Side-chain choices for a nanobody against a clostridial DUF1540 protein

The surface that the nanobody covered on its target, a DUF1540 domain-containing protein from Clostridia, consisted mostly of loops, with a small helical portion. It offered a hydrophobic patch, aromatic rings, and a scattering of charged and polar groups.

Target sequence: MGSNLHCSATNCAFNQTGGCYASQIKVEGFDAVITPETYCDTFKDKDNFNMTNYHGDTSLTSTQNISCSANKCTYNSYGACNASHVDINFENSSCETFVAR

Starting nanobody: QVQLVESGGALVQPGGSLRLSCAASGRISKILNVRWYRQAPGKEREWVAYIDIYNGETLYEDSVKGRFTISRDDARNTVYLQMNSLKPEDTAVYYCAALLRLGDTKKIYWGQGTQVTVSS

Predicted structure:
């Protein structure tokens, strides 16, 4: 399933109608124990990002394309995400799916 | 250049109170949220409190709920941690960290820490 990653950060250059079109995303959150301690490090503000230089992957990003440093998340398996669905929120680009183990 | 500076750490007796400050300076586009952490000798750093700058949401680690209050002073670009009913187990170096918007990216900045000691 190519759409199990949903992102509400509509101000991100890679976001198209809630889907992510970056080739891979990095979620930061080493030692995080709450959702707001996580954030998408791949985020680029579309107002400050020059899309004409980006000849990237047009494929919809999925949870298989997540690299995640949130080592205390129950879905984290050696930096990969095992969640069946991931939601990234708008304001902080935090992972709403995060659950501390 | 962005800097976070904590202050207010001191030696206090059990039951006492302290207010820690976290002051941000430098070229900052936008502060998104601020967190307080603490690290006791020989232990891992642990999250203590959180405040979302825009919606005002606060979150607290269970052992400090009702005793600690995080707040902000927009005029001074400063976040506070009011610590009441202090216990010996609250002894630690306290750090603030902020998630900042810098241009088109986000970055976490950390302060250098301030020592809090609760001892009779």
């Amino acid at each position: 399933m190519g759409s199990n990653l949903h992102c509400s950060a509509t101000n991100c250059a890679f976001n198209q109608t809630g889907g992510c079109y970056a080739s891979q995303i990095k979620v930061e959150g080493f030692d995080a124990v709450i959702t707001p301690e996580t954030y998408c490090d791949t985020f680029k503000d579309k107002d400050n990002f020059n899309m004409t230089n980006y000849h990237g992957d047009t494929s919809l990003t999925s949870t298989q394309n997540i690299s995640c440093s949130a080592n205390k998340c129950t879905y984290n398996s050696y930096g990969a995400c095992n969640a069946s669905h991931v939601d990234i929120n708008f304001e902080n680009s935090s992972c709403e799916t995060f659950v501390a183990r | 250049q962005v800097q976070l500076v904590e202050s207010g750490g001191a030696l206090v007796q059990p039951g006492g109170s302290l207010r820690l400050s976290c002051a941000a300076s430098g070229r900052i586009s936008k502060i998104l949220n601020v967190r307080w952490y603490r690290q006791a000798p020989g232990k891992e750093r642990e999250w203590v409190a959180y405040i979302d700058i825009y919606n005002g949401e606060t979150l607290y680690e269970d052992s400090v709920k009702g005793r600690f209050t995080i707040s902000r002073d927009d005029a001074r670009n400063t976040v506070y941690l009011q610590m009441n009913s202090l216990k010996p187990e609250d002894t630690a170096v306290y750090y603030c960290a902020a998630l900042l918007r810098l241009g088109d990216t986000k970055k976490i900045y950390w302060g250098q820490g301030t020592q809090v000691t609760v001892s009779s």

Residues are numbered sequentially along each chain, not by an antibody scheme. In the starting complex, the binder's W47, Y50 and L59 covered the target's hydrophobic V33, I34 and P36. CDR3, the third binding loop, lay against target Y39 and the stretch from F43 to N48, while both CDR2 and CDR3 reached target N92.

All structures and binding effects here came from computation rather than experiment. Each design made one substitution in the best variant so far, called the incumbent, and was compared with it.

1. D104->Y, in CDR3, was predicted to stabilize the complex. The aspartate had rested against target D45 and N48, with a hydrogen bond joining its backbone to that of D45. Tyrosine kept all of this and also reached target K44 and F49. The gain probably came from the ring's broader surface, the removal of a negative charge beside D45, or both. This design became the incumbent.

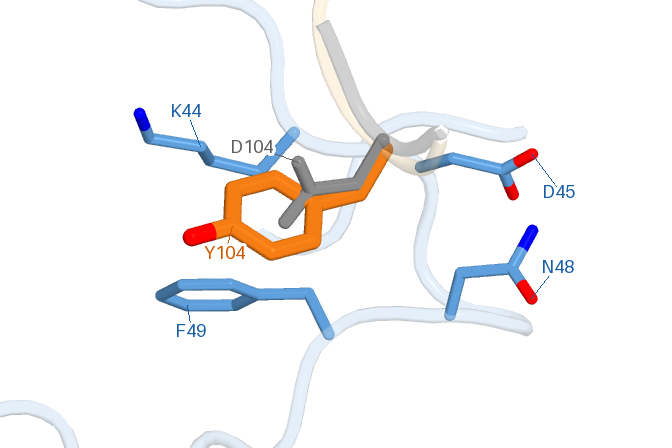
D104->Y with target K44, D45, N48 and F49, showing the old side chain in gray, the new one in orange and the target's residues in blue. Each close-up shows one of several predicted models, with close polar atoms joined by dashes; the text counts only contacts that most of the models share.

2. Y50->E, in CDR2, ranked far worse. The tyrosine had lain against target I34 and P36, and with glutamate the model could not place the binder reliably, so there were no new contacts to read. A carboxylate is costly to take out of water and would be a poor substitute for a ring on this hydrophobic patch. The incumbent kept Y50.

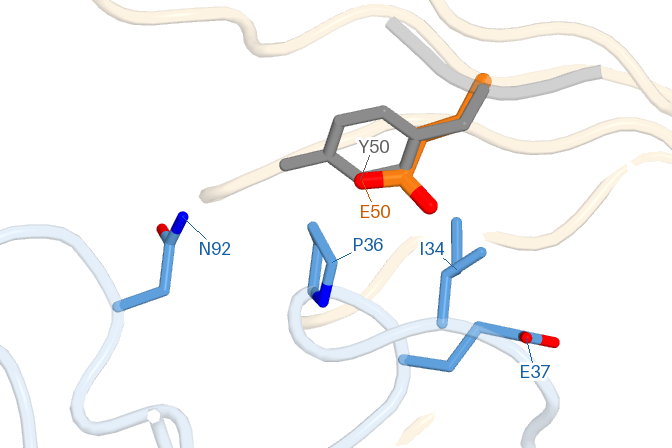
Y50->E, laid onto the earlier design's pose, with target I34, P36, E37 and N92.

3. With Y104->W in CDR3, the nanobody was much less likely to bind, by the model. Tyrosine had fitted against target K44, D45, N48 and F49, whereas the tryptophan variant gave no trustworthy arrangement of the complex. The bulkier indole may have suited this loop less well, although no specific clash could be identified. Y104 stayed.

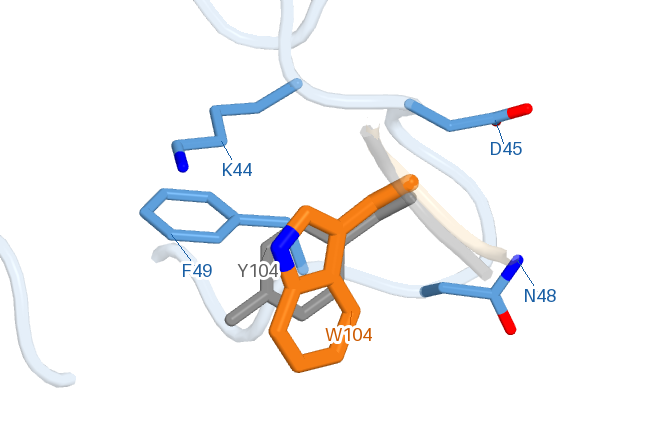
Y104->W beside target K44, D45, N48 and F49.

4. L59->P, in CDR2, was predicted to destabilize the complex greatly. Leucine had touched target P36, and after the substitution the binder's position became uncertain. Proline restricts the backbone and lacks an amide hydrogen, so it may have distorted this part of the nanobody as well as shortening the side chain. The substitution was not carried forward.

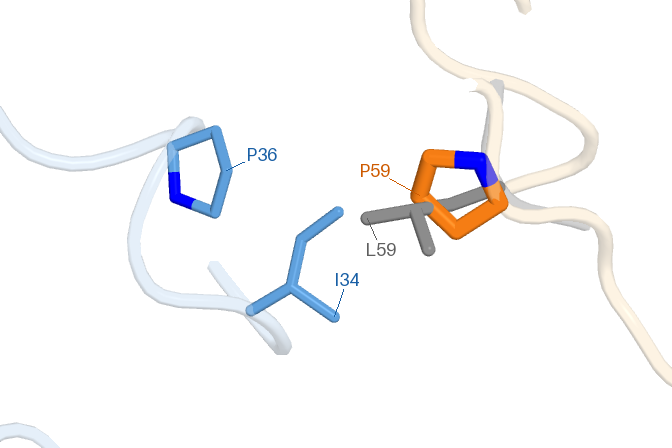
L59->P with target I34 and P36.

5. I53->Y, in CDR2, made the modelled interaction much stronger. Neither isoleucine nor tyrosine was in consistent contact with the target, so direct contacts did not explain the result. The binder's neighbouring Y54, however, now lay against target F90, which suggested that the substitution had shifted or steadied the loop. The new incumbent carried both Y53 and Y104.

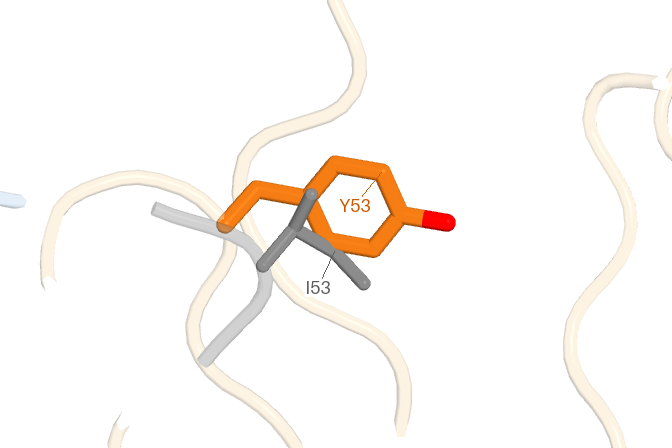
I53->Y, with no target residue near enough to be drawn.

6. D52->L, also in CDR2, was predicted to weaken binding sharply. The aspartate had formed a hydrogen bond with target N92, and no dependable pose emerged with leucine. A hydrocarbon side chain cannot make that bond and may have left a polar group on the target without a partner. D52 was retained.

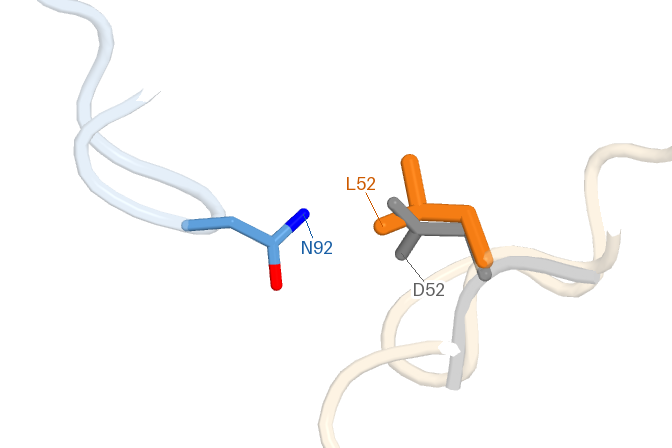
D52->L next to target N92.

7. The design with R35->Q in CDR1 ranked far below the incumbent. Arginine had donated a hydrogen bond to the backbone of target P36 and leaned on E37, both in the helical portion of the site. The glutamine variant could not be positioned with confidence. Being shorter and neutral, glutamine perhaps failed to reach that backbone and gave up an attraction to the acidic E37. R35 remained.

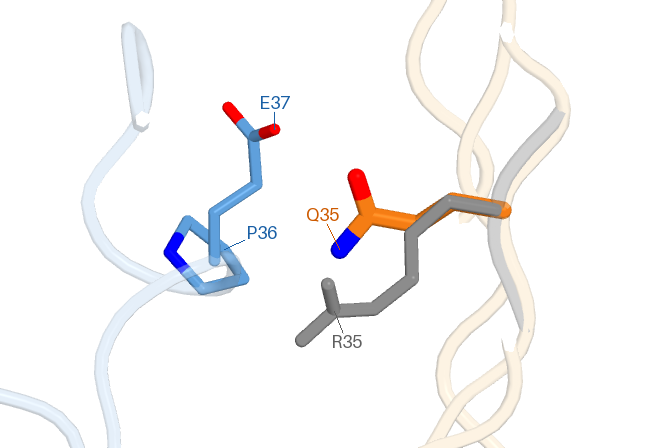
R35->Q, superimposed on the earlier design's pose, with target P36 and E37.

8. Y104->W, now made in the incumbent carrying Y53, was predicted to weaken binding. This time the complex could be modelled, and tryptophan reproduced the tyrosine's contacts with target K44, D45, N48 and F49, including the backbone hydrogen bond to D45. The contacts therefore did not account for the loss, but the larger ring had found no new partner. Tyrosine was preferred in both backgrounds, by a smaller margin here, and was kept.

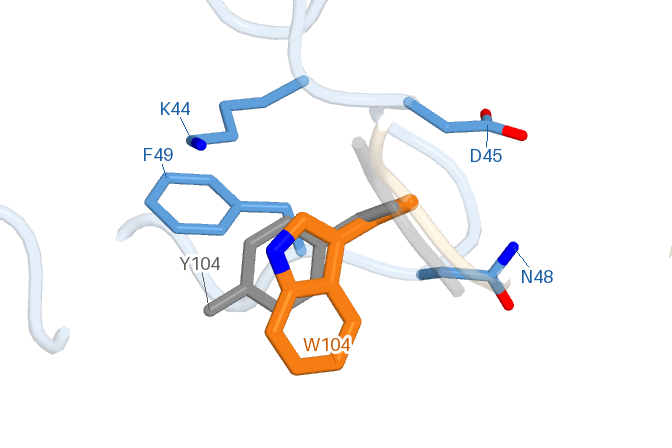
Y104->W among target K44, D45, N48 and F49.

9. Under Y104->H, the modelled interaction became far weaker. Where tyrosine had spanned target K44, D45, N48 and F49, histidine left the binding mode unresolved. Its smaller, more polar ring may have covered that surface poorly. Together with the aspartate and tryptophan results, this pointed to a preference for tyrosine's particular size and shape. The incumbent stood.

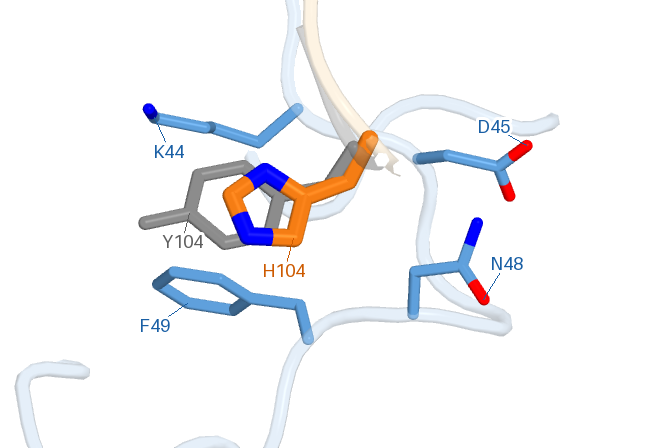
Y104->H with target K44, D45, N48 and F49.

10. Y50->H, in CDR2, was predicted to destabilize the complex severely. In the incumbent, tyrosine rested on target I34 and P36 and formed a hydrogen bond with N92. Histidine kept only the contact with P36, and a hydrogen bond from the binder's N33 to target N92 disappeared too. As with glutamate, the replacement apparently could not bridge the hydrophobic patch and its polar neighbour. Y50 stayed in place.

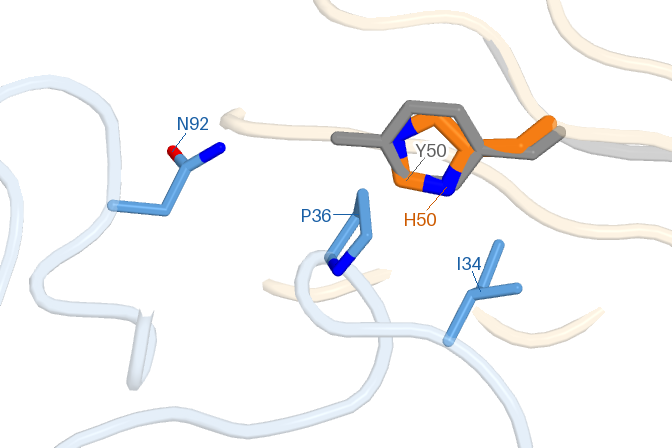
Y50->H beside target I34, P36 and N92.

11. K106->R, in CDR3, ranked worse. Like lysine, arginine lay against target F43 and formed hydrogen bonds with S93 and the backbone of N92. The difference appeared elsewhere, as the binder's N33 lost its bond to target N92. The broader guanidinium group may have disturbed the local geometry even though the charge was conserved. Lysine was kept.

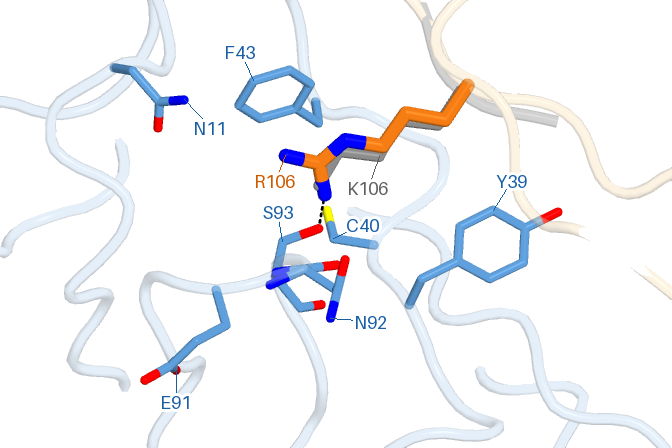
K106->R with nearby target residues, including Y39, F43, N92 and S93.

12. K106->Y left the nanobody far less likely to bind, by the model. Tyrosine touched target Y39, F43, N92 and S93 and kept the hydrogen bond to S93. However, the lysine's bond to the N92 backbone was gone, as was the bond between binder N33 and target N92. Wider packing seemed unable to make up for the missing polar interactions and positive charge. The incumbent was unchanged.

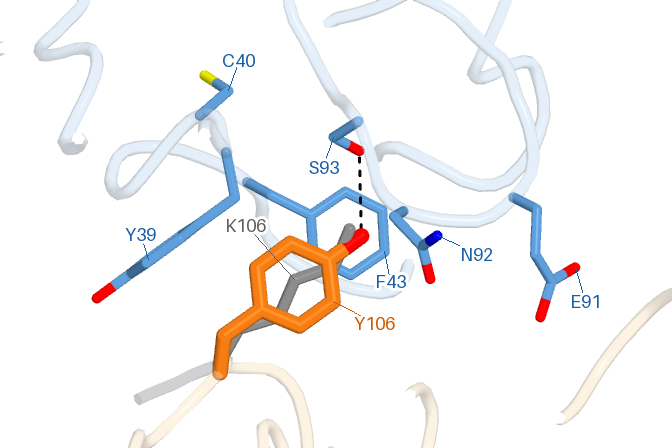
K106->Y with target Y39, C40, F43, E91, N92 and S93.

13. N33->T, in CDR1, was predicted to weaken binding greatly. Asparagine had been hydrogen-bonded to target N92, and the threonine variant yielded no reliable complex. Threonine can also form hydrogen bonds, but its hydroxyl sits closer to the backbone and may not have reached the same partner. N33 was retained.

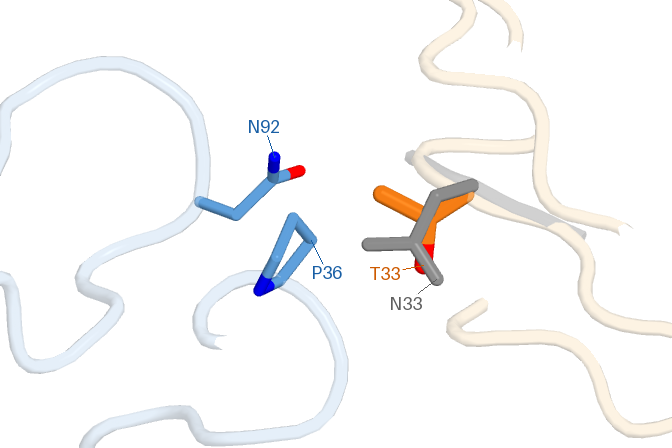
N33->T, placed on the earlier design's pose, with target P36 and N92.

14. With L32->S in CDR1, the modelled interaction grew much weaker. Both leucine and serine only grazed target N92, and the binder's L59 even regained a contact with target P36 that the incumbent lacked. The interface thus offered no clear explanation. Leucine may have supported the shape of CDR1 in a way that a small polar residue could not. L32 stayed.

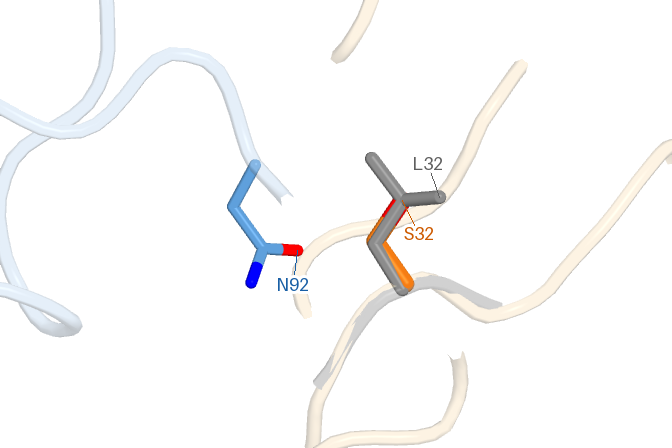
L32->S near target N92.

15. Y54->K, in CDR2, ranked far worse than the incumbent. The tyrosine had lain against target F90 and E91, while the lysine variant had no convincing placement. A positive charge might seem suited to the acidic E91, but the result suggested that a flat ring against this loop mattered more. The substitution was dropped.

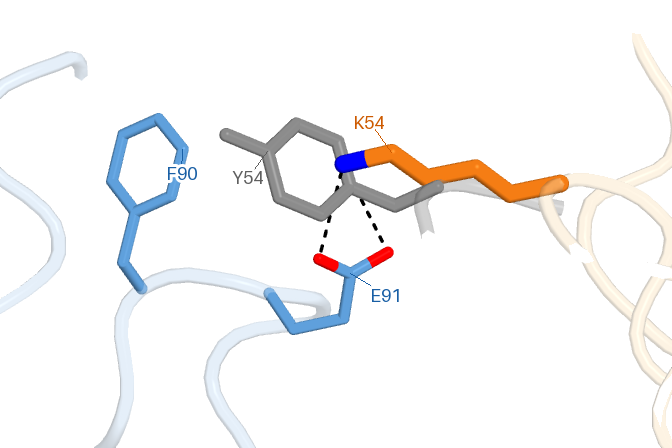
Y54->K beside target F90 and E91.

16. R101->L, in CDR3, was predicted to strengthen binding. Arginine had both touched target D45 and formed a salt bridge with it, whereas leucine kept only the packing. The contacts alone did not explain the gain. An exposed salt bridge can contribute little once the costs of shedding water and fixing a flexible side chain are paid, so leucine may have filled the space more cheaply. This design became the incumbent.

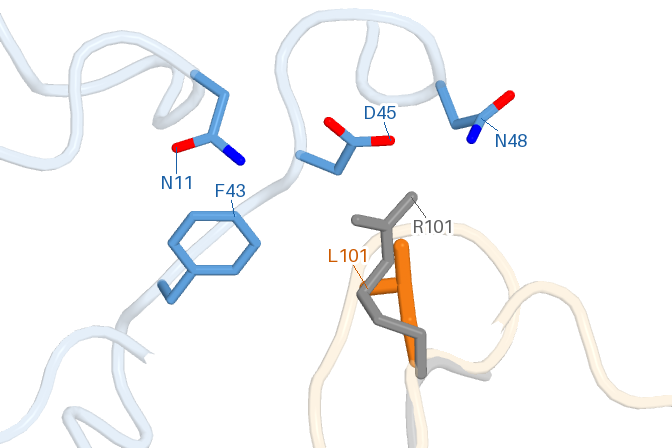
R101->L with target N11, F43, D45 and N48.

The best design in the series carried I53->Y + R101->L + D104->Y. It ranked far better than the starting nanobody, and its interface was predicted with confidence.

Final nanobody: QVQLVESGGALVQPGGSLRLSCAASGRISKILNVRWYRQAPGKEREWVAYIDYYNGETLYEDSVKGRFTISRDDARNTVYLQMNSLKPEDTAVYYCAALLLLGYTKKIYWGQGTQVTVSS

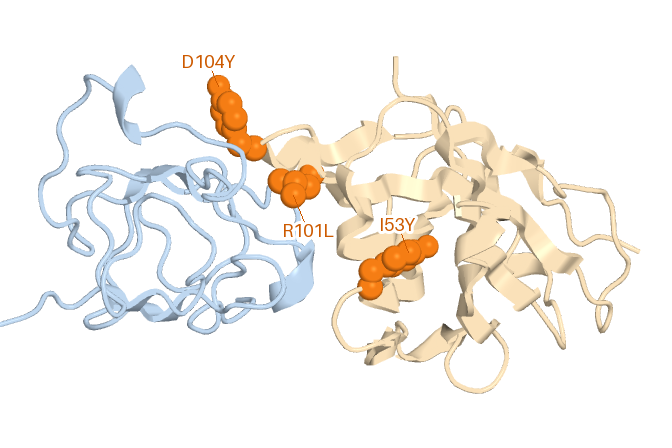
The whole final complex, with the target in pale blue, the binder in pale orange and the side chains that differ from the start as orange spheres.

The predictions favored a binder that surrounded target N92 with well-placed polar groups: N33 from CDR1, Y50 and D52 from CDR2, and K106 from CDR3, which also bonded to target S93. Every replacement tried at these positions ranked worse, even arginine for lysine. At binder position 35, which reached the backbone of target P36, arginine was strongly preferred to glutamine.

Around that polar centre, the model favored tyrosines: Y50 on target I34 and P36, Y54 on F90 and E91, and Y104 on K44, D45, N48 and F49. Leucine outranked arginine at binder position 101 despite the adjacent target D45. Tyrosine at binder position 53 and leucine at 32 were also favored with little or no direct contact, possibly because they shaped the loops. Other binder contacts were present but never varied: W47 on target V33, I34 and E37, Y37 on target E37, E44 with target K72, and L99 on target Y39.

The predictions argued against replacing the interface tyrosines with charged residues or differently sized rings, changing the reach or polarity of the groups around target N92, shrinking binder L32 to serine, and putting proline at binder position 59.